Student: The target is a DUF2442 domain-containing protein, with the sequence MSETLRSLTAVRHLDGHRLALTWGPGEEATVDFAPIVKIPPFRPLADTAVFAEVEVGDWGHSLVWPGEIEIGADSLWLDSLTAWGRDDTRAFLEWRLRNGLSLNGAAEALGLSRRTIAYYSGGRTVPRSILLACKGWDALKAA

The starting minibinder is QRIFVPDYKLMLKFSEKAQLAAVEFYKKYRKEYLKKNGKPITPSELRLRLSSKAKEFLEDFEKNN

The two are predicted to dock like this:
């Protein structure tokens, strides 16, 4: 639960390498996967007939294709947040992920309650002061 | 088994050679996790455990190759 950002419930192939992703709350986002087919192990997906065979993986934690190709849902959730203009939530989640911070870890890092971290991670507006604190934490860790 | 990358946009910033090396790194980690735990690691857990290391791995690989 605390490690998974959101679970996929459905996927629909649109055209080319575009997919419509449906998430647990029922929200839908369109994501263009054209960049991923440039990664060599993912090149079989350049064939749109193969790409169209996408399915939601176990528990909605990934997308899977024939050829044992899998993309984790967390990256797709971040892309969906961008598509919806929720850059504050995306920035906060990216900060947690790149630092390997669980909900408890982020709470400890910022001196906040686990509940507050869960609210920000779940889509509550993330104040500019909190995003600056994340950047400050990164800077202090690097020092 | 499965070809998986938790942060494909980060991967795209590096050479094709580094990308292949990272994929093999994730495969090895998943195999060892399965051996130790008797069940496969989930995509989210893999991302959480390895996210802080992914960039470092790719950067170190680029410097040395």
């Amino acid at each position: 639960m605390s490690e998974t950002l959101r679970s996929l419930t459905a996927v629909r192939h649109l055209d080319g390498h575009r997919l419509a992703l449906t998430w647990g709350p029922g929200e839908e986002a369109t994501v263009d996967f054209a960049p991923i087919v440039k990664i060599p192990p993912f090149r079989p997906l350049a064939d749109t007939a193969v790409f169209a065979e996408v399915e939601v993986g176990d528990w909605g934690h990934s997308l899977v294709w024939p050829g044992e190709i899998e993309i984790g849902a967390d990256s797709l959730w971040l892309d969906s947040l961008t598509a919806w203009g929720r850059d504050d939530t995306r920035a906060f989640l990216e900060w947690r992920l790149r630092n390997g911070l669980s909900l408890n870890g982020a709470a400890e890092a910022l001196g906040l309650s686990r509940r507050t971290i869960a609210y920000y991670s779940g889509g509550r507006t993330v104040p500019r002061s909190i995003l600056l604190a994340c950047k400050g934490w990164d800077a202090l860790k690097a020092a | 088994q499965r070809i998986f990358v938790p942060d494909y946009k980060l991967m795209l910033k590096f050479s094709e050679k580094a990308q292949l090396a990272a994929v093999e790194f994730y495969k090895k980690y998943r195999k060892e996790y399965l051996k130790k735990n008797g069940k496969p690691i989930t995509p989210s857990e893999l991302r959480l455990r390895l996210s802080s290391k992914a960039k470092e791995f790719l950067e170190d690989f680029e410097k040395n190759n």

Tutor: Every structure and outcome here is computed, and none is measured.

Student: What does Q19W, in the binder's second helix, do?

Tutor: It scores far below the starting design. Gln19 rests against the target's Ile39, whereas with tryptophan no reliable bound arrangement emerges. The large ring may not fit there.

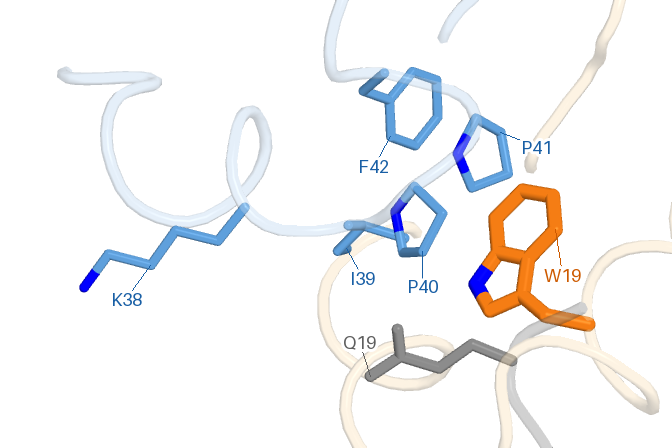
Q19W beside target residues Lys38 to Phe42, with the old side chain gray, the new one orange and the target blue. In every panel, a dashed line is a polar contact in that particular model; the text counts only contacts that most of the models share.

Student: What about K9W+S51H, in the first and third helices?

Tutor: The modelled interface improves, making this the working design. Lys9 forms a salt bridge with the target's Asp79 but lies near its positive Arg90. Trp9 touches and hydrogen-bonds to Asp79 without that repulsion. Ser51's hydrogen bond to the target's Leu97 backbone gives way to His51 lying against Arg98. Either substitution could be responsible.

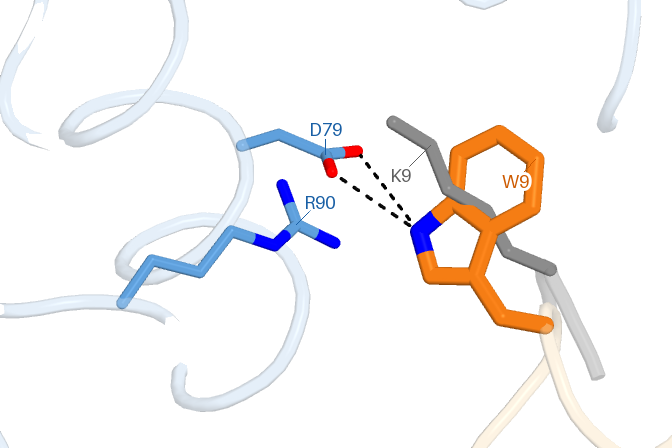
K9W with the target's Asp79 and Arg90.

Student: And adding K55Y, in the third helix?

Tutor: Predicted affinity increases, so Tyr55 stays. Lys55 has no lasting target contact, while tyrosine meets the target's Arg98, plausibly a better partner for an aromatic ring than for another positive charge. The binder also shifts, and Trp9 leaves Asp79 for the target's Ser75 and Leu78.

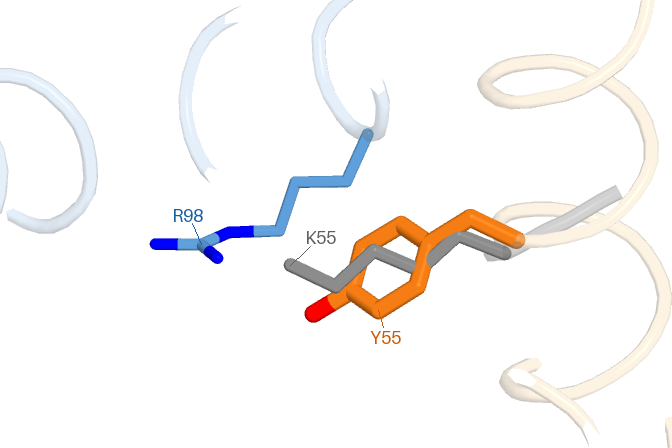
K55Y with the target's Arg98, the old binder overlaid on the new pose.

Student: How does F4L+L48A fare, in the opening loop and third helix?

Tutor: The calculation strongly disfavors it. Leu4 keeps Phe4's contact with the target's Glu70 and adds Ile71, but Ala48 loses Leu48's faint contacts. The binder's Tyr8 and Trp9 each give up a hydrogen bond to the target's Ser75. This round cannot apportion the blame.

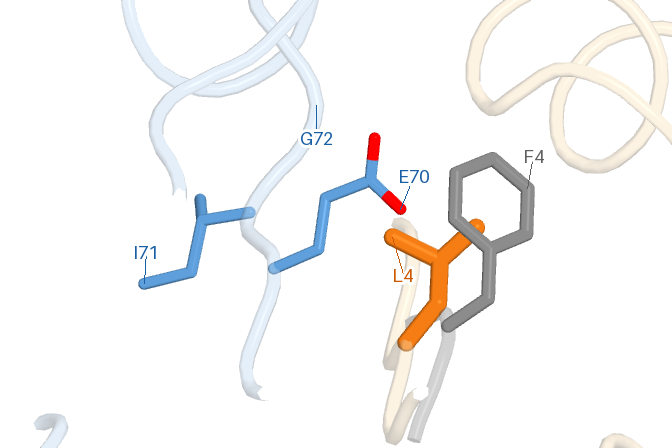
F4L with the target's Glu70, Ile71 and Gly72.

Student: What happens with L10P, in the first helix?

Tutor: It is inferior by the score. Neither residue contacts the target steadily, though the binder's Lys13 loses a salt bridge with the target's Glu94. Proline may distort the helix that presents Tyr8 and Trp9.

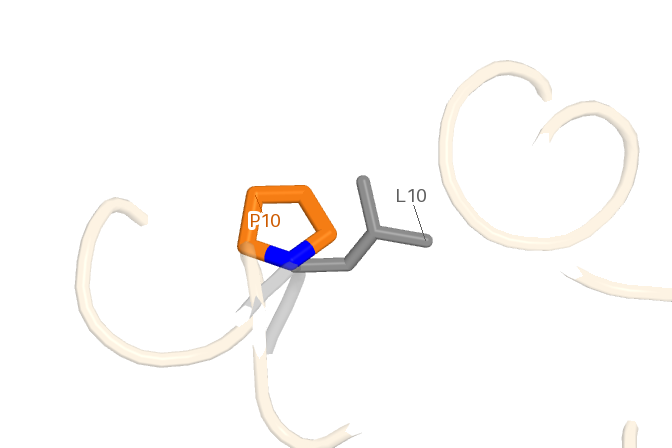
L10P, with no target residue near enough to draw.

Student: And D7F+R47Y, in the opening loop and third helix?

Tutor: The modelled interface deteriorates sharply. Asp7 only grazes the target's Ser75, but Arg47 lies against its Leu5, hydrogen-bonds to the Arg6 backbone and forms a salt bridge with Asp74. The variant has no dependable pose. Tyrosine cannot supply that salt bridge, a possible cause, although both positions change together.

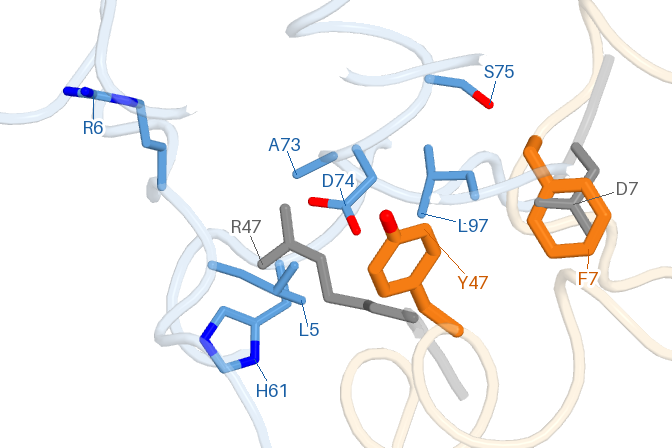
D7F+R47Y with target residues including Leu5, Arg6, Asp74 and Ser75.

Student: What does Y8M do in the first helix?

Tutor: Predicted affinity decreases greatly. Tyr8 nestles among the target's Ile36, Ile71 and Leu76 while hydrogen-bonding to Ser75 and Asp79. Methionine keeps those hydrophobic neighbors and reaches Phe33, but the hydrogen bonds vanish. This site seems to need tyrosine's polar hydroxyl as well as a greasy surface.

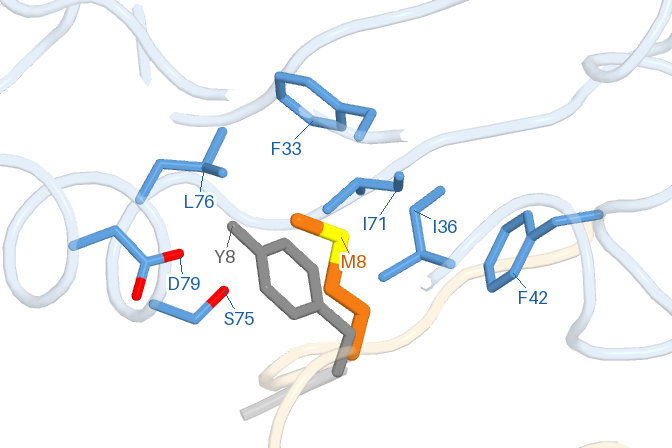
Y8M with target residues including Ile36, Ile71, Ser75, Leu76 and Asp79.

Student: How about S44F, in the third helix?

Tutor: It scores above the working design and replaces it. Ser44 just brushes the target's His61, whereas phenylalanine sits against both His61 and Leu5. The binder's Leu48 now meets Leu5 too. The added hydrophobic contact apparently outweighs Tyr8's lost hydrogen bond to the target's Ser75 backbone.

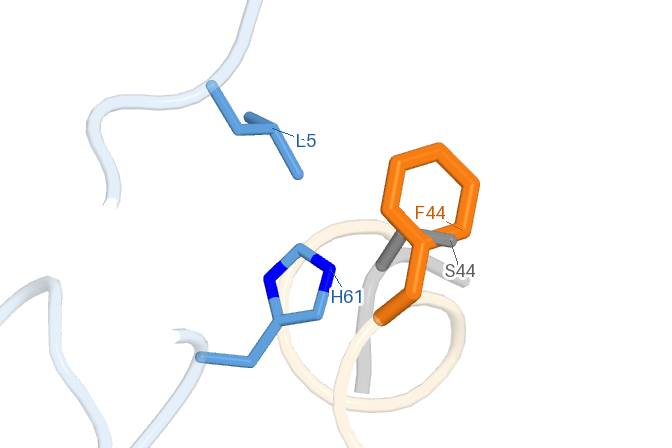
S44F with the target's Leu5 and His61.

Student: What comes of M11F, in the first helix?

Tutor: It is far inferior by the score. Met11 skims the target's Ile39, and phenylalanine finds no stable partner. The binder's Tyr8 and Trp9 lose the target's Leu76 and Leu97, respectively, so the stiffer side chain may unsettle its neighbors.

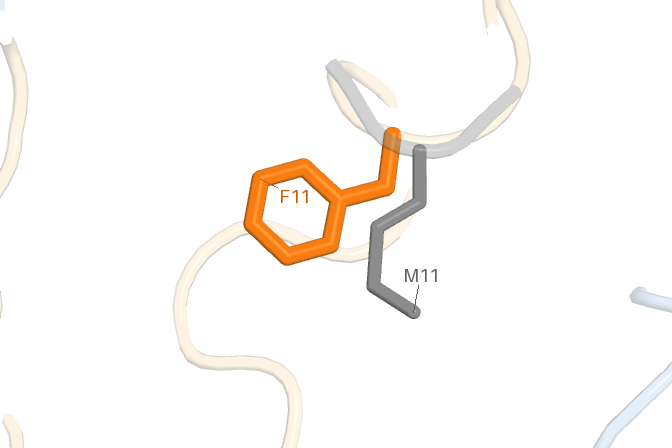
M11F, the old binder overlaid on the new pose, with no target residue near enough to draw.

Student: And L48G, in the third helix?

Tutor: The calculation disfavors it. Leu48's contact with the target's Leu5 disappears, and glycine comes only marginally near Asp74. Removing the side chain probably thins the hydrophobic patch and may loosen the helix.

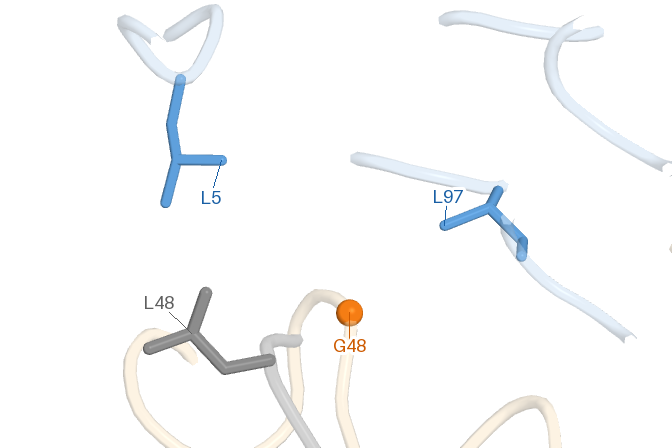
L48G with the target's Leu5 and Leu97.

Student: What about F4E, in the opening loop?

Tutor: It scores far below the working design. Phe4 covers the target's Glu70 and Gly72, while glutamate scarcely reaches Glu70, perhaps repelled by its charge. The binder moves, losing Arg2's salt bridge and Val5's backbone hydrogen bond to that same target glutamate.

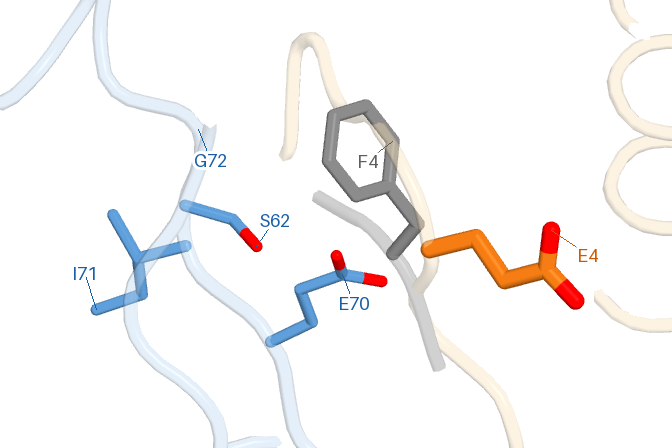
F4E with the target's Ser62, Glu70, Ile71 and Gly72.

Student: How does L12F fare in the first helix?

Tutor: The modelled interface deteriorates greatly. Both residues touch the target's Ile39, but with phenylalanine the binder repositions, breaking backbone hydrogen bonds from its Val5 to the target's Glu70 and from its Tyr8 to Ser75. The extra bulk may push it out of place.

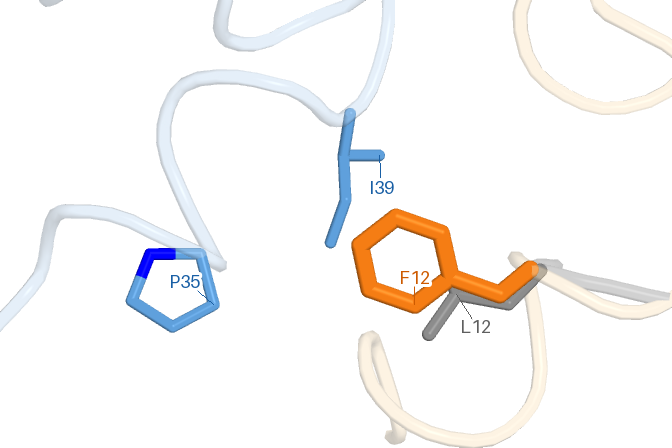
L12F with the target's Pro35 and Ile39, the old binder overlaid on the new pose.

Student: And its neighbor, K13I?

Tutor: Predicted affinity decreases steeply. Lys13 has only a slight contact with the target's Glu94, and isoleucine has nothing steady. The pose changes, and the binder's Arg2 and Val5 lose their bonds to the target's Glu70. Position 13's own contacts do not explain so large an effect.

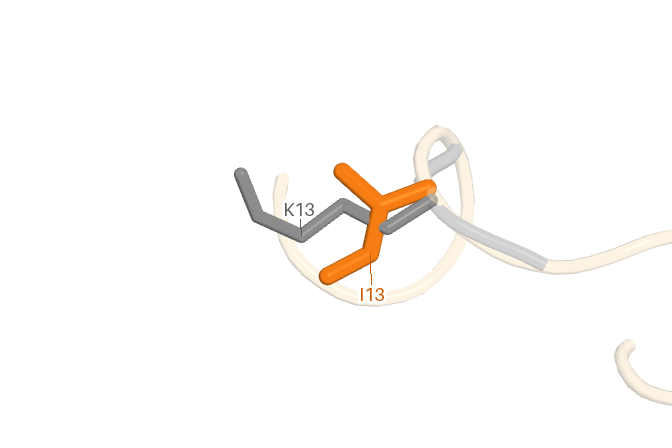
K13I, the old binder overlaid on the new pose, with no target residue near enough to draw.

Student: What does E16M do in the second helix?

Tutor: The calculation strongly disfavors it. Glu16 rests on the target's Pro40 and forms a salt bridge with Arg43. Methionine retains only the proline contact, and the binder shifts. The charge pair probably helps hold this helix in position.

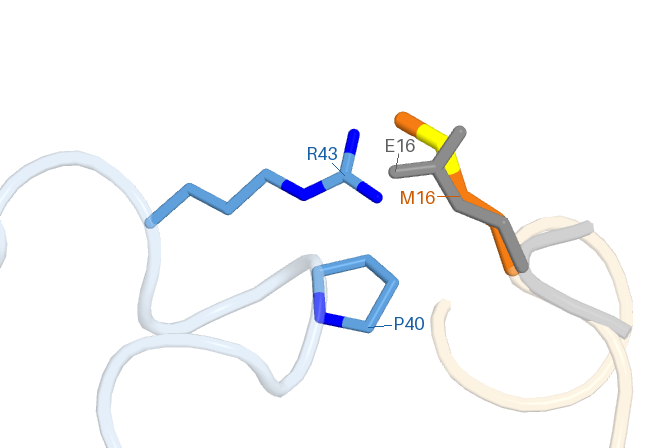
E16M with the target's Pro40 and Arg43, the old binder overlaid on the new pose.

Student: What about D7E, in the opening loop?

Tutor: It is much inferior by the score. Where Asp7 only grazes the target's Ser75, the longer glutamate hydrogen-bonds to it, but brings negative charge close to Asp74. The binder's Arg47 also loses its hydrogen bonds to the target's Arg6 and His61. Those costs seem to outweigh the new bonds.

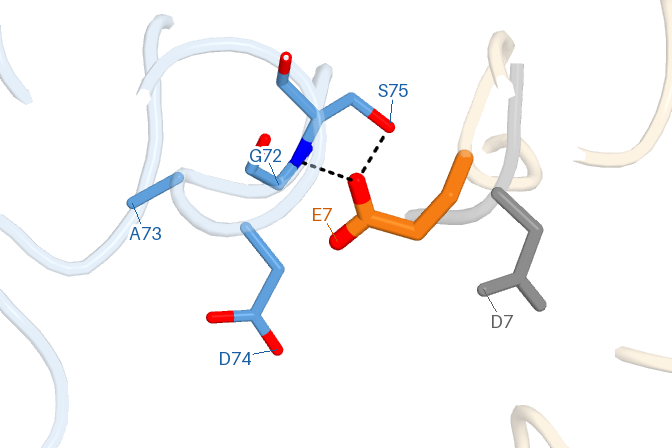
D7E with the target's Gly72, Ala73, Asp74 and Ser75.

Student: And P6F+D7F, in the same loop?

Tutor: The score is essentially unchanged, so the working design stands. Phe6 preserves Pro6's backbone hydrogen bond to the target's Ser75 and adds contact with Glu70 and Gly72, to no net benefit. Phe7, like Asp7, hardly reaches Ser75. Its tolerance here points toward R47Y as the trouble in D7F+R47Y, without proving it.

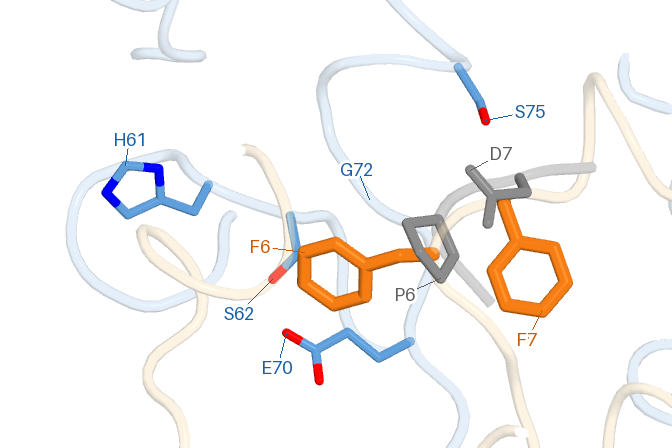
P6F+D7F with the target's His61, Ser62, Glu70, Gly72 and Ser75.

Student: Which design comes out best overall?

Tutor: The one carrying K9W+S51H+K55Y+S44F, which scores far above the start and has a confidently predicted interface: QRIFVPDYWLMLKFSEKAQLAAVEFYKKYRKEYLKKNGKPITPFELRLRLHSKAYEFLEDFEKNN

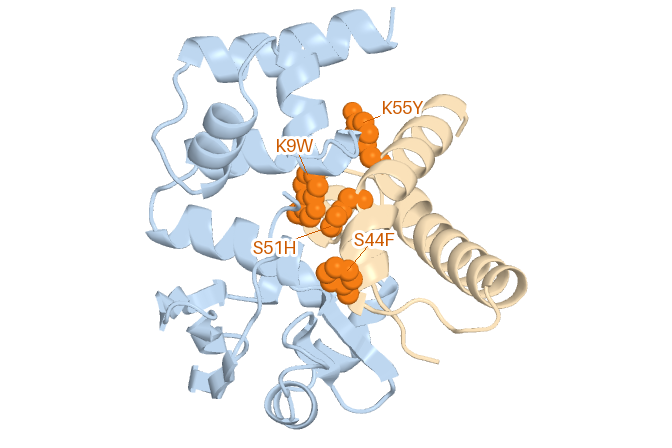
The final complex, with the target pale blue, the binder pale orange and side chains that differ from the start as orange spheres.

Student: So what does this target want from a binder?

Tutor: The predictions favor an opening loop whose backbone pairs with the target's Glu68 and Glu70, supported by the binder's Arg2 and aromatic Phe4. In the first helix, they favor Tyr8 for combined hydrophobic contact and hydrogen bonding, Trp9 against the target's Leu78 and Leu97, and a modestly sized Leu12 beside its Ile39.

The binder's acidic Glu16 and basic Arg47 complement the target's Arg43 and Asp74. Hydrophobic Phe44 and Leu48 cover the target's Leu5, while the rings of His51 and Tyr55 meet its Leu97 and Arg98, though His51 and Trp9 are only ever introduced together.

The predictions disfavor bulky aromatics at binder positions 11, 12 and 19, glutamate at 4 or 7 near the target's acidic residues, and proline at 10 or glycine at 48 within the helices. They also favor keeping Lys13, despite its faint contact.